Fitting a nanobody to a mixed patch of charge and hydrocarbon

A surface that mixes arginine and lysine with leucine, alanine and valine poses a chemical problem. Its charged groups need water or polar partners, while the hydrocarbon beside them is better covered up. The site here was such a patch, on a bacterial TIGR03668 family PPOX class F420-dependent oxidoreductase, and the binder was a nanobody. All the structures and binding outcomes below were computed, and none was measured.

The target sequence: MLRHGRVARLATADVGGQPLVVPVCYALLDGLVYSAVDAKPKRTRSLRRLANVAVNPRVSLVVDHYDEDWTRLRWVMAEGVATVLTGGDDFARGIDALAAKYPQYLTLGLSRDSGAVIRIAPTRILSWRWSES

The starting nanobody: QVQLVESGGGLVRTGGSLRLSCAASGSISRGSFTKWYRQAPGLQREWIATIITRTLILYASSVEGRFTGSRENEETVYLYLNNLEPEDTAVYYCEVEDPYTEESYWGQGTQVTVSS

The predicted pose of the binder on its target:
């Protein structure tokens, strides 16, 4: 579910604990989760998740499947430690993994010109699915 | 009302360095980020850096590795320009966006001229 999910909901918080939850596209590579922030043009609200991670690296994300047949409901949640990457080999690998999963990033010009990548190292993974018992 | 003043521009030889500053007068809203732009004659304004926190700064690829941003305090930021080339000649502007109204406040600009 985590590898093939298309959109996650990423939770970050500032130093005072104010939560922020945003939808993100993401890619899984070598057990790490990568999500890009397209910085062009950069609105202050669009940059908040970067500021949050820089001062509070504790994050969580959830990928879920909703279905009107509730026996198909499921989700996976990862708690983890996030790092903001702005360059280097790991940044480049994250960009490549994201572009492979979402070719739209190539068209949008996700690059070192204005991009940043949030890399999440999971510390706990929880999953749930509907159970009749 | 926020007013921004850039300073530190001037004439410098290729390979030289400058420190630009952006100083705010008046209140700056919490959660604002200072951005740097430049505009060369006849060209469109180009984004070059955004100062998110004291340690997290985003750079355009055209200046990464040569330019360094820093925040002195809530009202003042710097942009260190190193290894300057003639193509860095431009008017440099800082900009701050009010996080609630999303209005942009711009400085008047400071001229940087790099001679061969």
């Amino acid at each position: 579910m985590l590898r093939h999910g298309r959109v996650a909901r990423l939770a970050t918080a500032d130093v005072g604990g104010q939560p922020l939850v945003v939808p993100v596209c993401y890619a899984l590579l070598d057990g790490l989760v990568y999500s890009a922030v397209d910085a062009k043009p950069k609105r202050t609200r669009s940059l908040r998740r970067l500021a949050n991670v820089a001062v509070n690296p504790r994050v969580s994300l959830v990928v879920d499947h909703y279905d009107e047949d509730w026996t198909r409901l499921r989700w996976v949640m990862a708690e983890g430690v996030a790092t903001v990457l702005t360059g280097g080999d790991d940044f480049a690998r994250g960009i490549d993994a994201l572009a492979a999963k979402y070719p739209q990033y190539l068209t949008l010009g996700l690059s070192r010109d204005s991009g940043a990548v949030i890399r999440i190292a999971p510390t706990r993974i929880l999953s749930w699915r509907w159970s009749e018992s | 009302q926020v007013q921004l003043v850039e300073s530190g521009g001037g004439l410098v030889r290729t390979g030289g360095s400058l420190r630009l500053s952006c100083a705010a007068s008046g209140s700056i809203s919490r959660g604002s980020f200072t951005k740097w732009y430049r505009q060369a004659p006849g060209l469109q304004r180009e984004w070059i850096a955004t100062i998110i926190t004291r340690t997290l700064i985003l750079y355009a690829s055209s200046v990464e590795g040569r330019f360094t941003g820093s925040r002195e305090n809530e009202e003042t930021v710097y942009l260190y320009l190193n290894n300057l080339e003639p193509e860095d000649t431009a008017v440099y502007y800082c900009e701050v966006e009010d996080p609630y109204t999303e209005e942009s406040y711009w400085g008047q600009g400071t001229q940087v001229t790099v001679s061969s």

Residues are numbered sequentially along each chain, without antibody numbering conventions. A script chose the edits, and each design was made from and compared with the best so far, called the parent sequence.

The first design carried Phe33→Trp in CDR1, the nanobody's first binding loop, and the modelled interface deteriorated. Phenylalanine had rested against the target's Thr44, Leu47 and Ala51, a largely nonpolar helical surface. With tryptophan, the nanobody could not be placed reliably, perhaps because the larger double ring did not fit there.

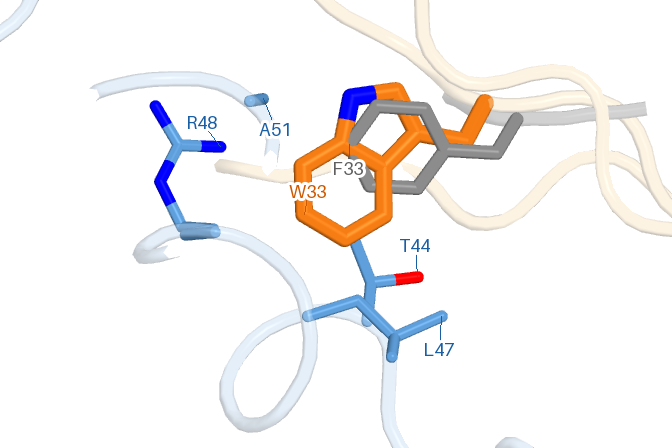
Phe33→Trp near target Thr44, Leu47, Arg48 and Ala51, with the old side chain gray, the new one orange and the target's residues blue. Here and below, any dashes link polar atoms that lie close in one sampled model; some don't hold up in repeat predictions, and the text doesn't count them.

With Leu56→Gly in CDR2, the modelled interface deteriorated. Leucine had covered the target's Leu50 and Ala54 on a helix and Val84 on a strand. Glycine has no side chain to shield that hydrocarbon, a likely reason why no dependable binding arrangement emerged.

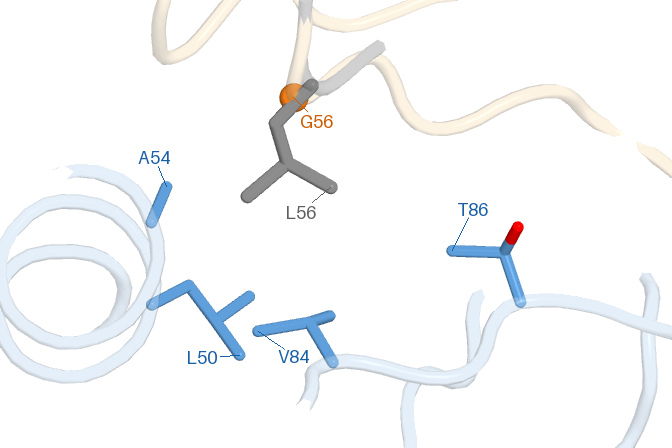
Leu56→Gly, laid onto the parent's pose, near target Leu50, Ala54, Val84 and Thr86.

Leu56→Tyr also made the modelled interface deteriorate. It offered the same nonpolar patch a flat ring and a hydroxyl in place of a branched chain, and the nanobody's position became uncertain. Either bulk or polarity could have been responsible.

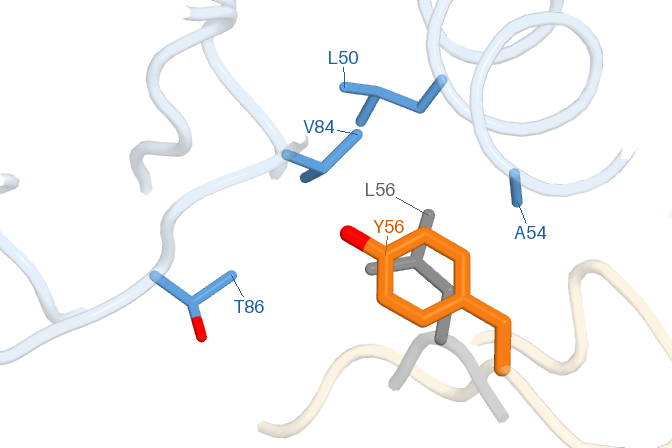
Leu56→Tyr near target Leu50, Ala54, Val84 and Thr86.

In CDR3, Glu102→Tyr led to a poorer modelled interface. Glutamate had formed a salt bridge, a pairing of opposite charges, with the target's Arg45, along with a backbone hydrogen bond to target Arg43. Neutral tyrosine could not replace the charge, which may explain why the complex had no clear geometry.

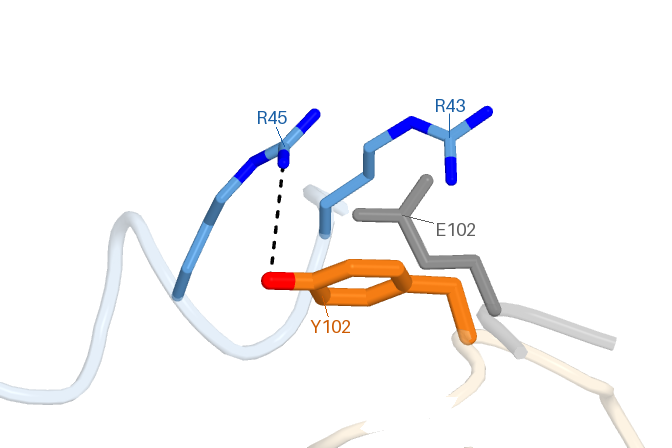
Glu102→Tyr beside target Arg43 and Arg45.

Back in CDR2, the modelled interface deteriorated under Leu56→Phe. No trustworthy placement replaced leucine's contacts with target Leu50, Ala54 and Val84. Since phenylalanine lacks tyrosine's hydroxyl, polarity alone could not explain the results here. The patch seemed to need leucine's size and shape.

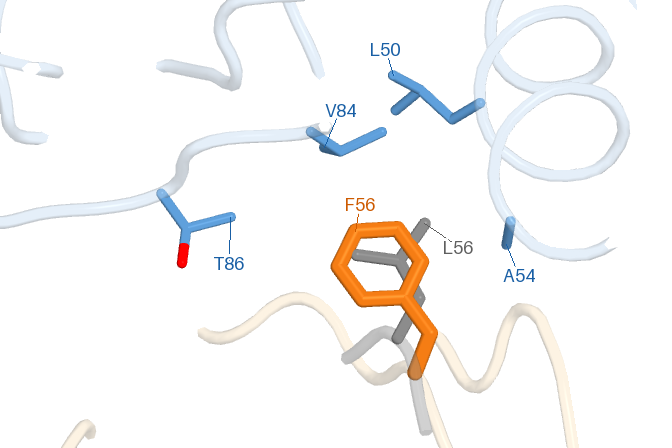
Leu56→Phe near target Leu50, Ala54, Val84 and Thr86.

Next came Glu97→Val in CDR3, and the modelled interface improved. Glutamate had lain against the target's Arg43, salt-bridged to it, and hydrogen-bonded to the backbone of target Thr44. Valine simply nestled against that threonine. The binder's Lys35 traded its hydrogen bond to the backbone of target Lys42 for bonds to target Thr44 and the backbone of target Pro41. Binder Tyr100 gained a hydrogen bond to target Asp14, while binder Gly31 lost one to target Arg48.

Burying a charge means stripping away its water, so a salt bridge does not always repay its cost. A compact nonpolar group may have suited the threonine better, though the rearranged neighbours could also have contributed. This design became the parent sequence.

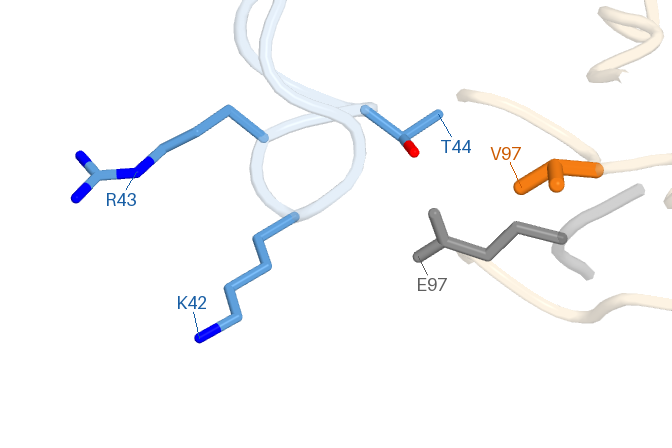
Glu97→Val near target Lys42, Arg43 and Thr44.

When Glu102→Met was tried, the modelled interface deteriorated sharply. In the new parent, glutamate both leaned on the target's Arg45 and paired with its charge. Methionine could in principle supply the touch but not the charge, and the nanobody had no reliable placement, again suggesting that the acidic group mattered.

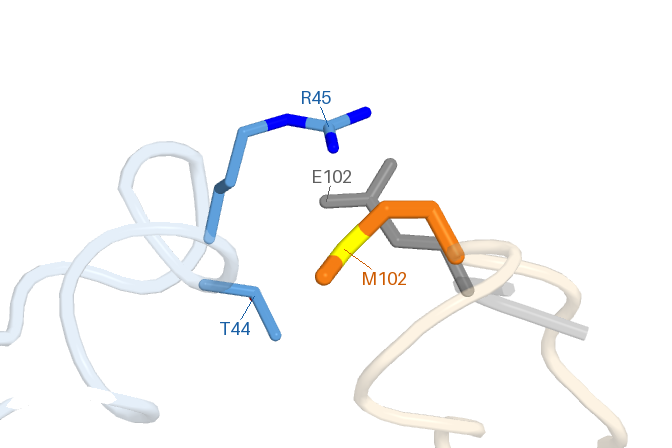
Glu102→Met beside target Thr44 and Arg45.

The modelled interface improved with Thr53→Val in CDR2. Threonine had only grazed the target's Ala54, whereas valine sat against target Ala51. The two side chains are nearly the same shape, with a methyl in place of a hydroxyl, so the gain plausibly came from presenting hydrocarbon to an alanine-lined helix face. Val53 was carried forward.

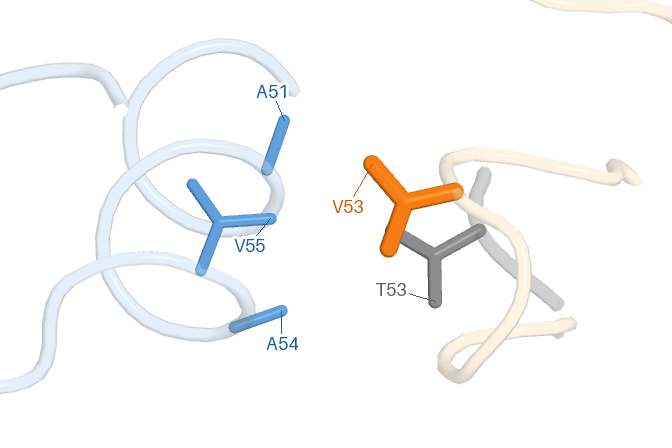
Thr53→Val near target Ala51, Ala54 and Val55.

Phe33→Ser brought a large deterioration in the modelled interface. The ring had spanned target Thr44, Leu47 and Ala51, and with serine no convincing complex was found. A short, polar side chain probably left that surface uncovered.

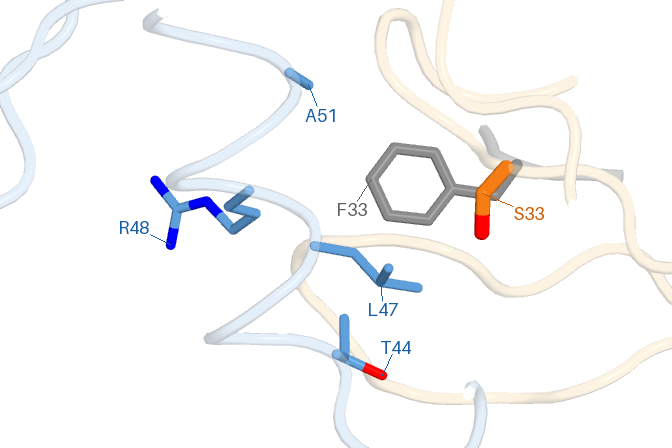
Phe33→Ser near target Thr44, Leu47, Arg48 and Ala51.

One design combined Phe33→Leu, Tyr100→Leu and Glu102→Ser, and its modelled interface deteriorated badly. It replaced the ring lying on target Thr44, Leu47 and Ala51, the tyrosine resting against target Arg48, and the acid paired with target Arg45. The nanobody's position was left unresolved, and the blame could not be assigned to any one edit.

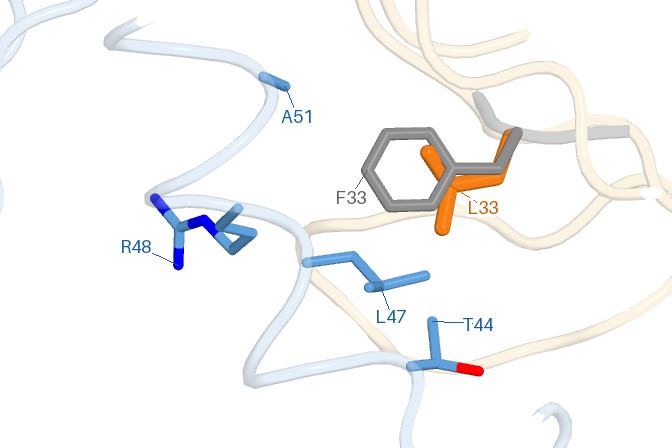
Phe33→Leu near target Thr44, Leu47, Arg48 and Ala51.

Another combined Arg30→Lys and Thr34→Ala in CDR1 with Ile57→Thr in CDR2, and the modelled interface improved. None of these positions touched the target consistently, before or after. Elsewhere, the binder's framework residue Trp47 moved from target Pro41 to Lys40, binder Leu58 met target Ala39, and binder Pro99 met target Thr44. Binder Lys35 lost its hydrogen bond to the backbone of target Pro41. The effect was presumably indirect, perhaps through loop shape, and no single edit could be credited. All three entered the parent sequence.

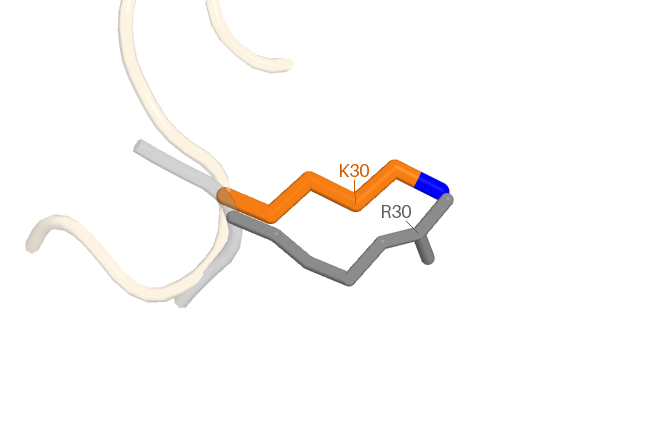
Arg30→Lys, with no target residue close enough to be drawn.

After Glu102→Asn, the modelled interface deteriorated. By now glutamate lay against target Arg43 and Thr44 and hydrogen-bonded to the backbone of target Thr44 and Arg45. The shorter, neutral asparagine merely brushed the threonine. The binder's Lys35, Tyr37 and Trp47 picked up target Pro41, while the newly gained contacts with target Ala39, Lys40 and Thr44 disappeared. Polarity alone seemed insufficient, since a carboxylate can serve both arginine side chains and backbone NH groups.

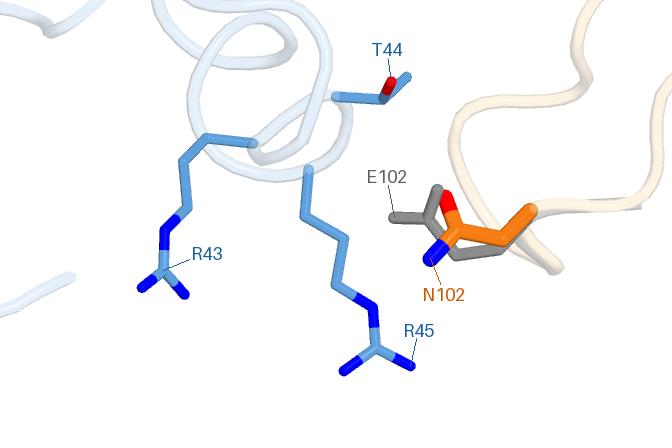
Glu102→Asn beside target Arg43, Thr44 and Arg45.

Val97→Tyr caused the modelled interface to deteriorate markedly. Valine had fitted against the target's Thr44, but tyrosine, despite its size, hardly reached it. Binder Glu102 lost its contact with target Arg43 and its bond to the backbone of target Thr44, and binder Trp47 left target Lys40. Together with the earlier glutamate, this suggested a position that favored a side chain both small and nonpolar.

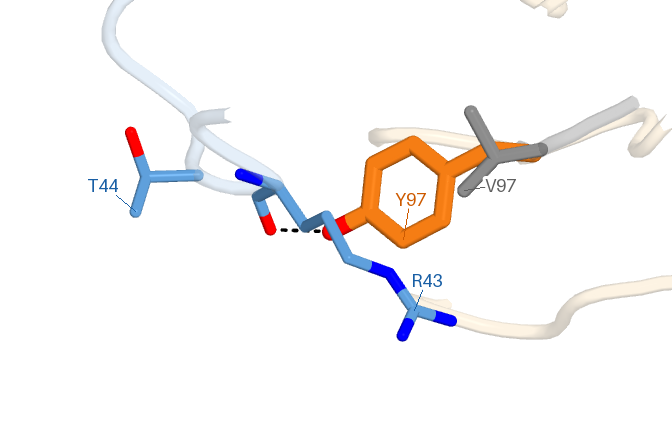
Val97→Tyr near target Arg43 and Thr44.

For Ile52→Trp in CDR2, the modelled interface deteriorated steeply. Isoleucine had been tucked against target Leu47, Leu50 and Ala51. Tryptophan is also hydrophobic, but its broad, rigid ring was probably too large for the space, and no credible docking remained.

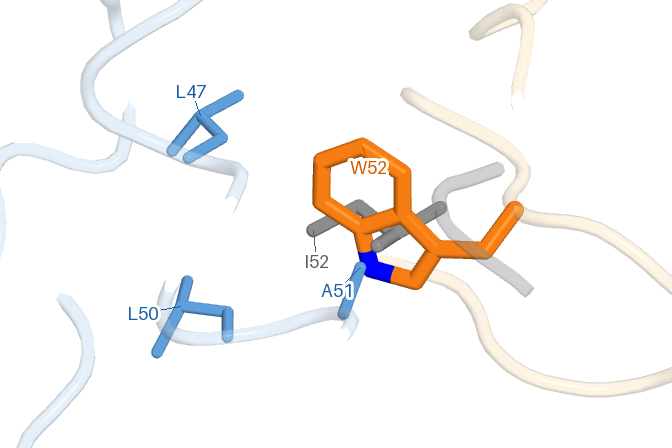
Ile52→Trp, laid onto the parent's pose, near target Leu47, Leu50 and Ala51.

Ile52→Val, at the same spot, left the modelled interface poorer. Valine, one carbon shorter, kept target Leu50 and Ala51 but no longer reached target Leu47. Binder Phe33 gained target Arg48 and binder Trp47 gained target Pro41, while binder Leu58, Pro99 and Glu102 lost their respective contacts with target Ala39, Thr44 and Arg43. Isoleucine apparently had the length to fill this space without crowding it.

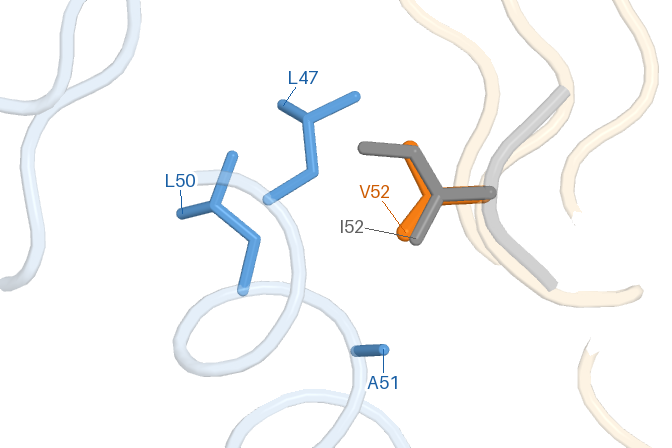
Ile52→Val near target Leu47, Leu50 and Ala51.

The modelled interface deteriorated with Pro99→Gly in CDR3. Proline's ring had pressed against target Thr44 and Arg48, which glycine only skimmed. The binder's Lys35, Tyr37 and Trp47 again picked up target Pro41, while binder Phe33, Trp47 and Glu102 let go of target Ala51, Lys40 and Arg43, respectively. Glycine removes both contact surface and backbone stiffness, and either could have mattered.

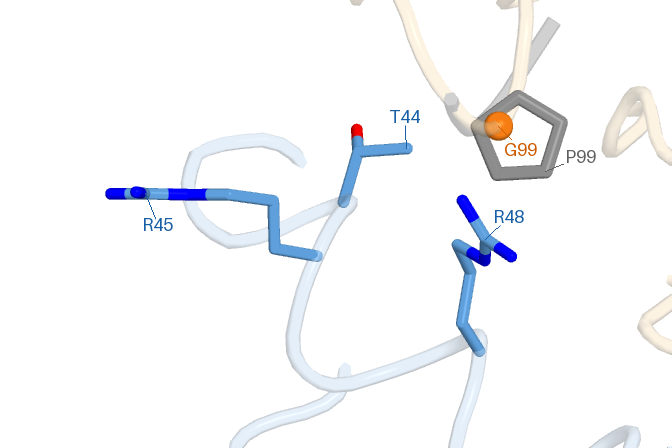
Pro99→Gly near target Thr44, Arg45 and Arg48.

With Phe33→Asp, the modelled interface deteriorated severely. Although the target's Arg48 was nearby, the ring's actual partners had been target Thr44, Leu47 and Ala51. Aspartate offered that mostly nonpolar surface a short, charged group, a likely mismatch, and the nanobody could not be located with any certainty.

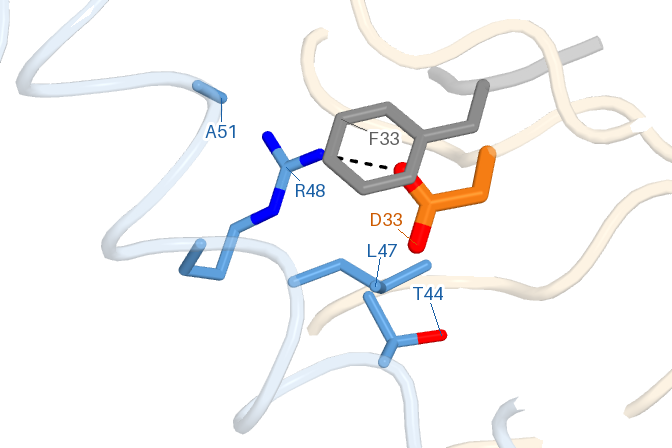
Phe33→Asp near target Thr44, Leu47, Arg48 and Ala51.

Lys35→Tyr, Ile52→Arg and Pro99→Lys were made together, and the modelled interface deteriorated greatly. Lysine had hydrogen-bonded to target Thr44, isoleucine had covered target Leu47, Leu50 and Ala51, and proline had touched target Thr44 and Arg48. No reliable arrangement survived. New positive charges facing hydrocarbon and arginine were plausible culprits, but the edits were not tested separately.

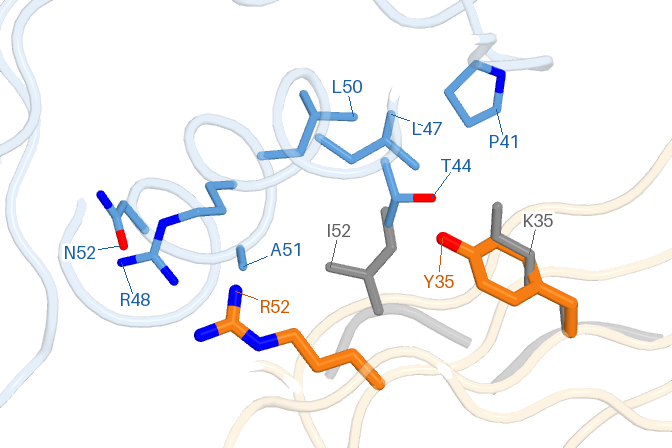
Lys35→Tyr and Ile52→Arg, laid onto the parent's pose, near target Pro41, Thr44, Leu47, Arg48, Leu50 and Ala51.

The best design overall carried Arg30→Lys, Thr34→Ala, Thr53→Val, Ile57→Thr and Glu97→Val. Its modelled interface was much improved over the start, though the prediction was only moderately confident.

Its sequence: QVQLVESGGGLVRTGGSLRLSCAASGSISKGSFAKWYRQAPGLQREWIATIIVRTLTLYASSVEGRFTGSRENEETVYLYLNNLEPEDTAVYYCEVVDPYTEESYWGQGTQVTVSS

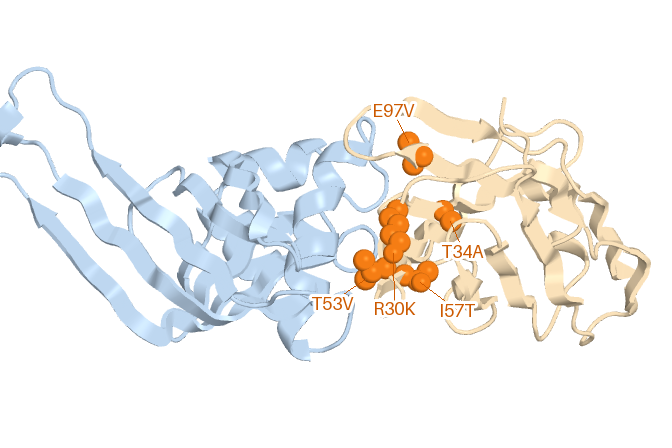
The final complex, with the target pale blue, the binder pale orange and the side chains that differ from the start shown as orange spheres.

Against this target, the predictions favored closely sized nonpolar side chains along the helical surface. The binder's Phe33 covered target Thr44, Leu47 and Ala51, and binder Ile52 covered target Leu47, Leu50 and Ala51. Binder Val53 met target Ala51 and Val55, while binder Leu56 bridged target Leu50, Ala54 and Val84. The binder's Trp47 and Leu58 also rested on the target loop around Ala39, although neither was varied.

Around target Arg43 to Arg45, the predictions favored a compact valine at binder position 97, a proline at 99 and a glutamate at 102, the last ending up bonded to the target's backbone. Binder Lys35 supplied a hydrogen bond to target Thr44, but its value was never isolated. The edits to avoid, on this computed evidence, were larger rings at binder positions 33, 52, 56 and 97, smaller side chains at 33, 52, 56 and 99, polar groups at 33, and neutral replacements for the acid at 102.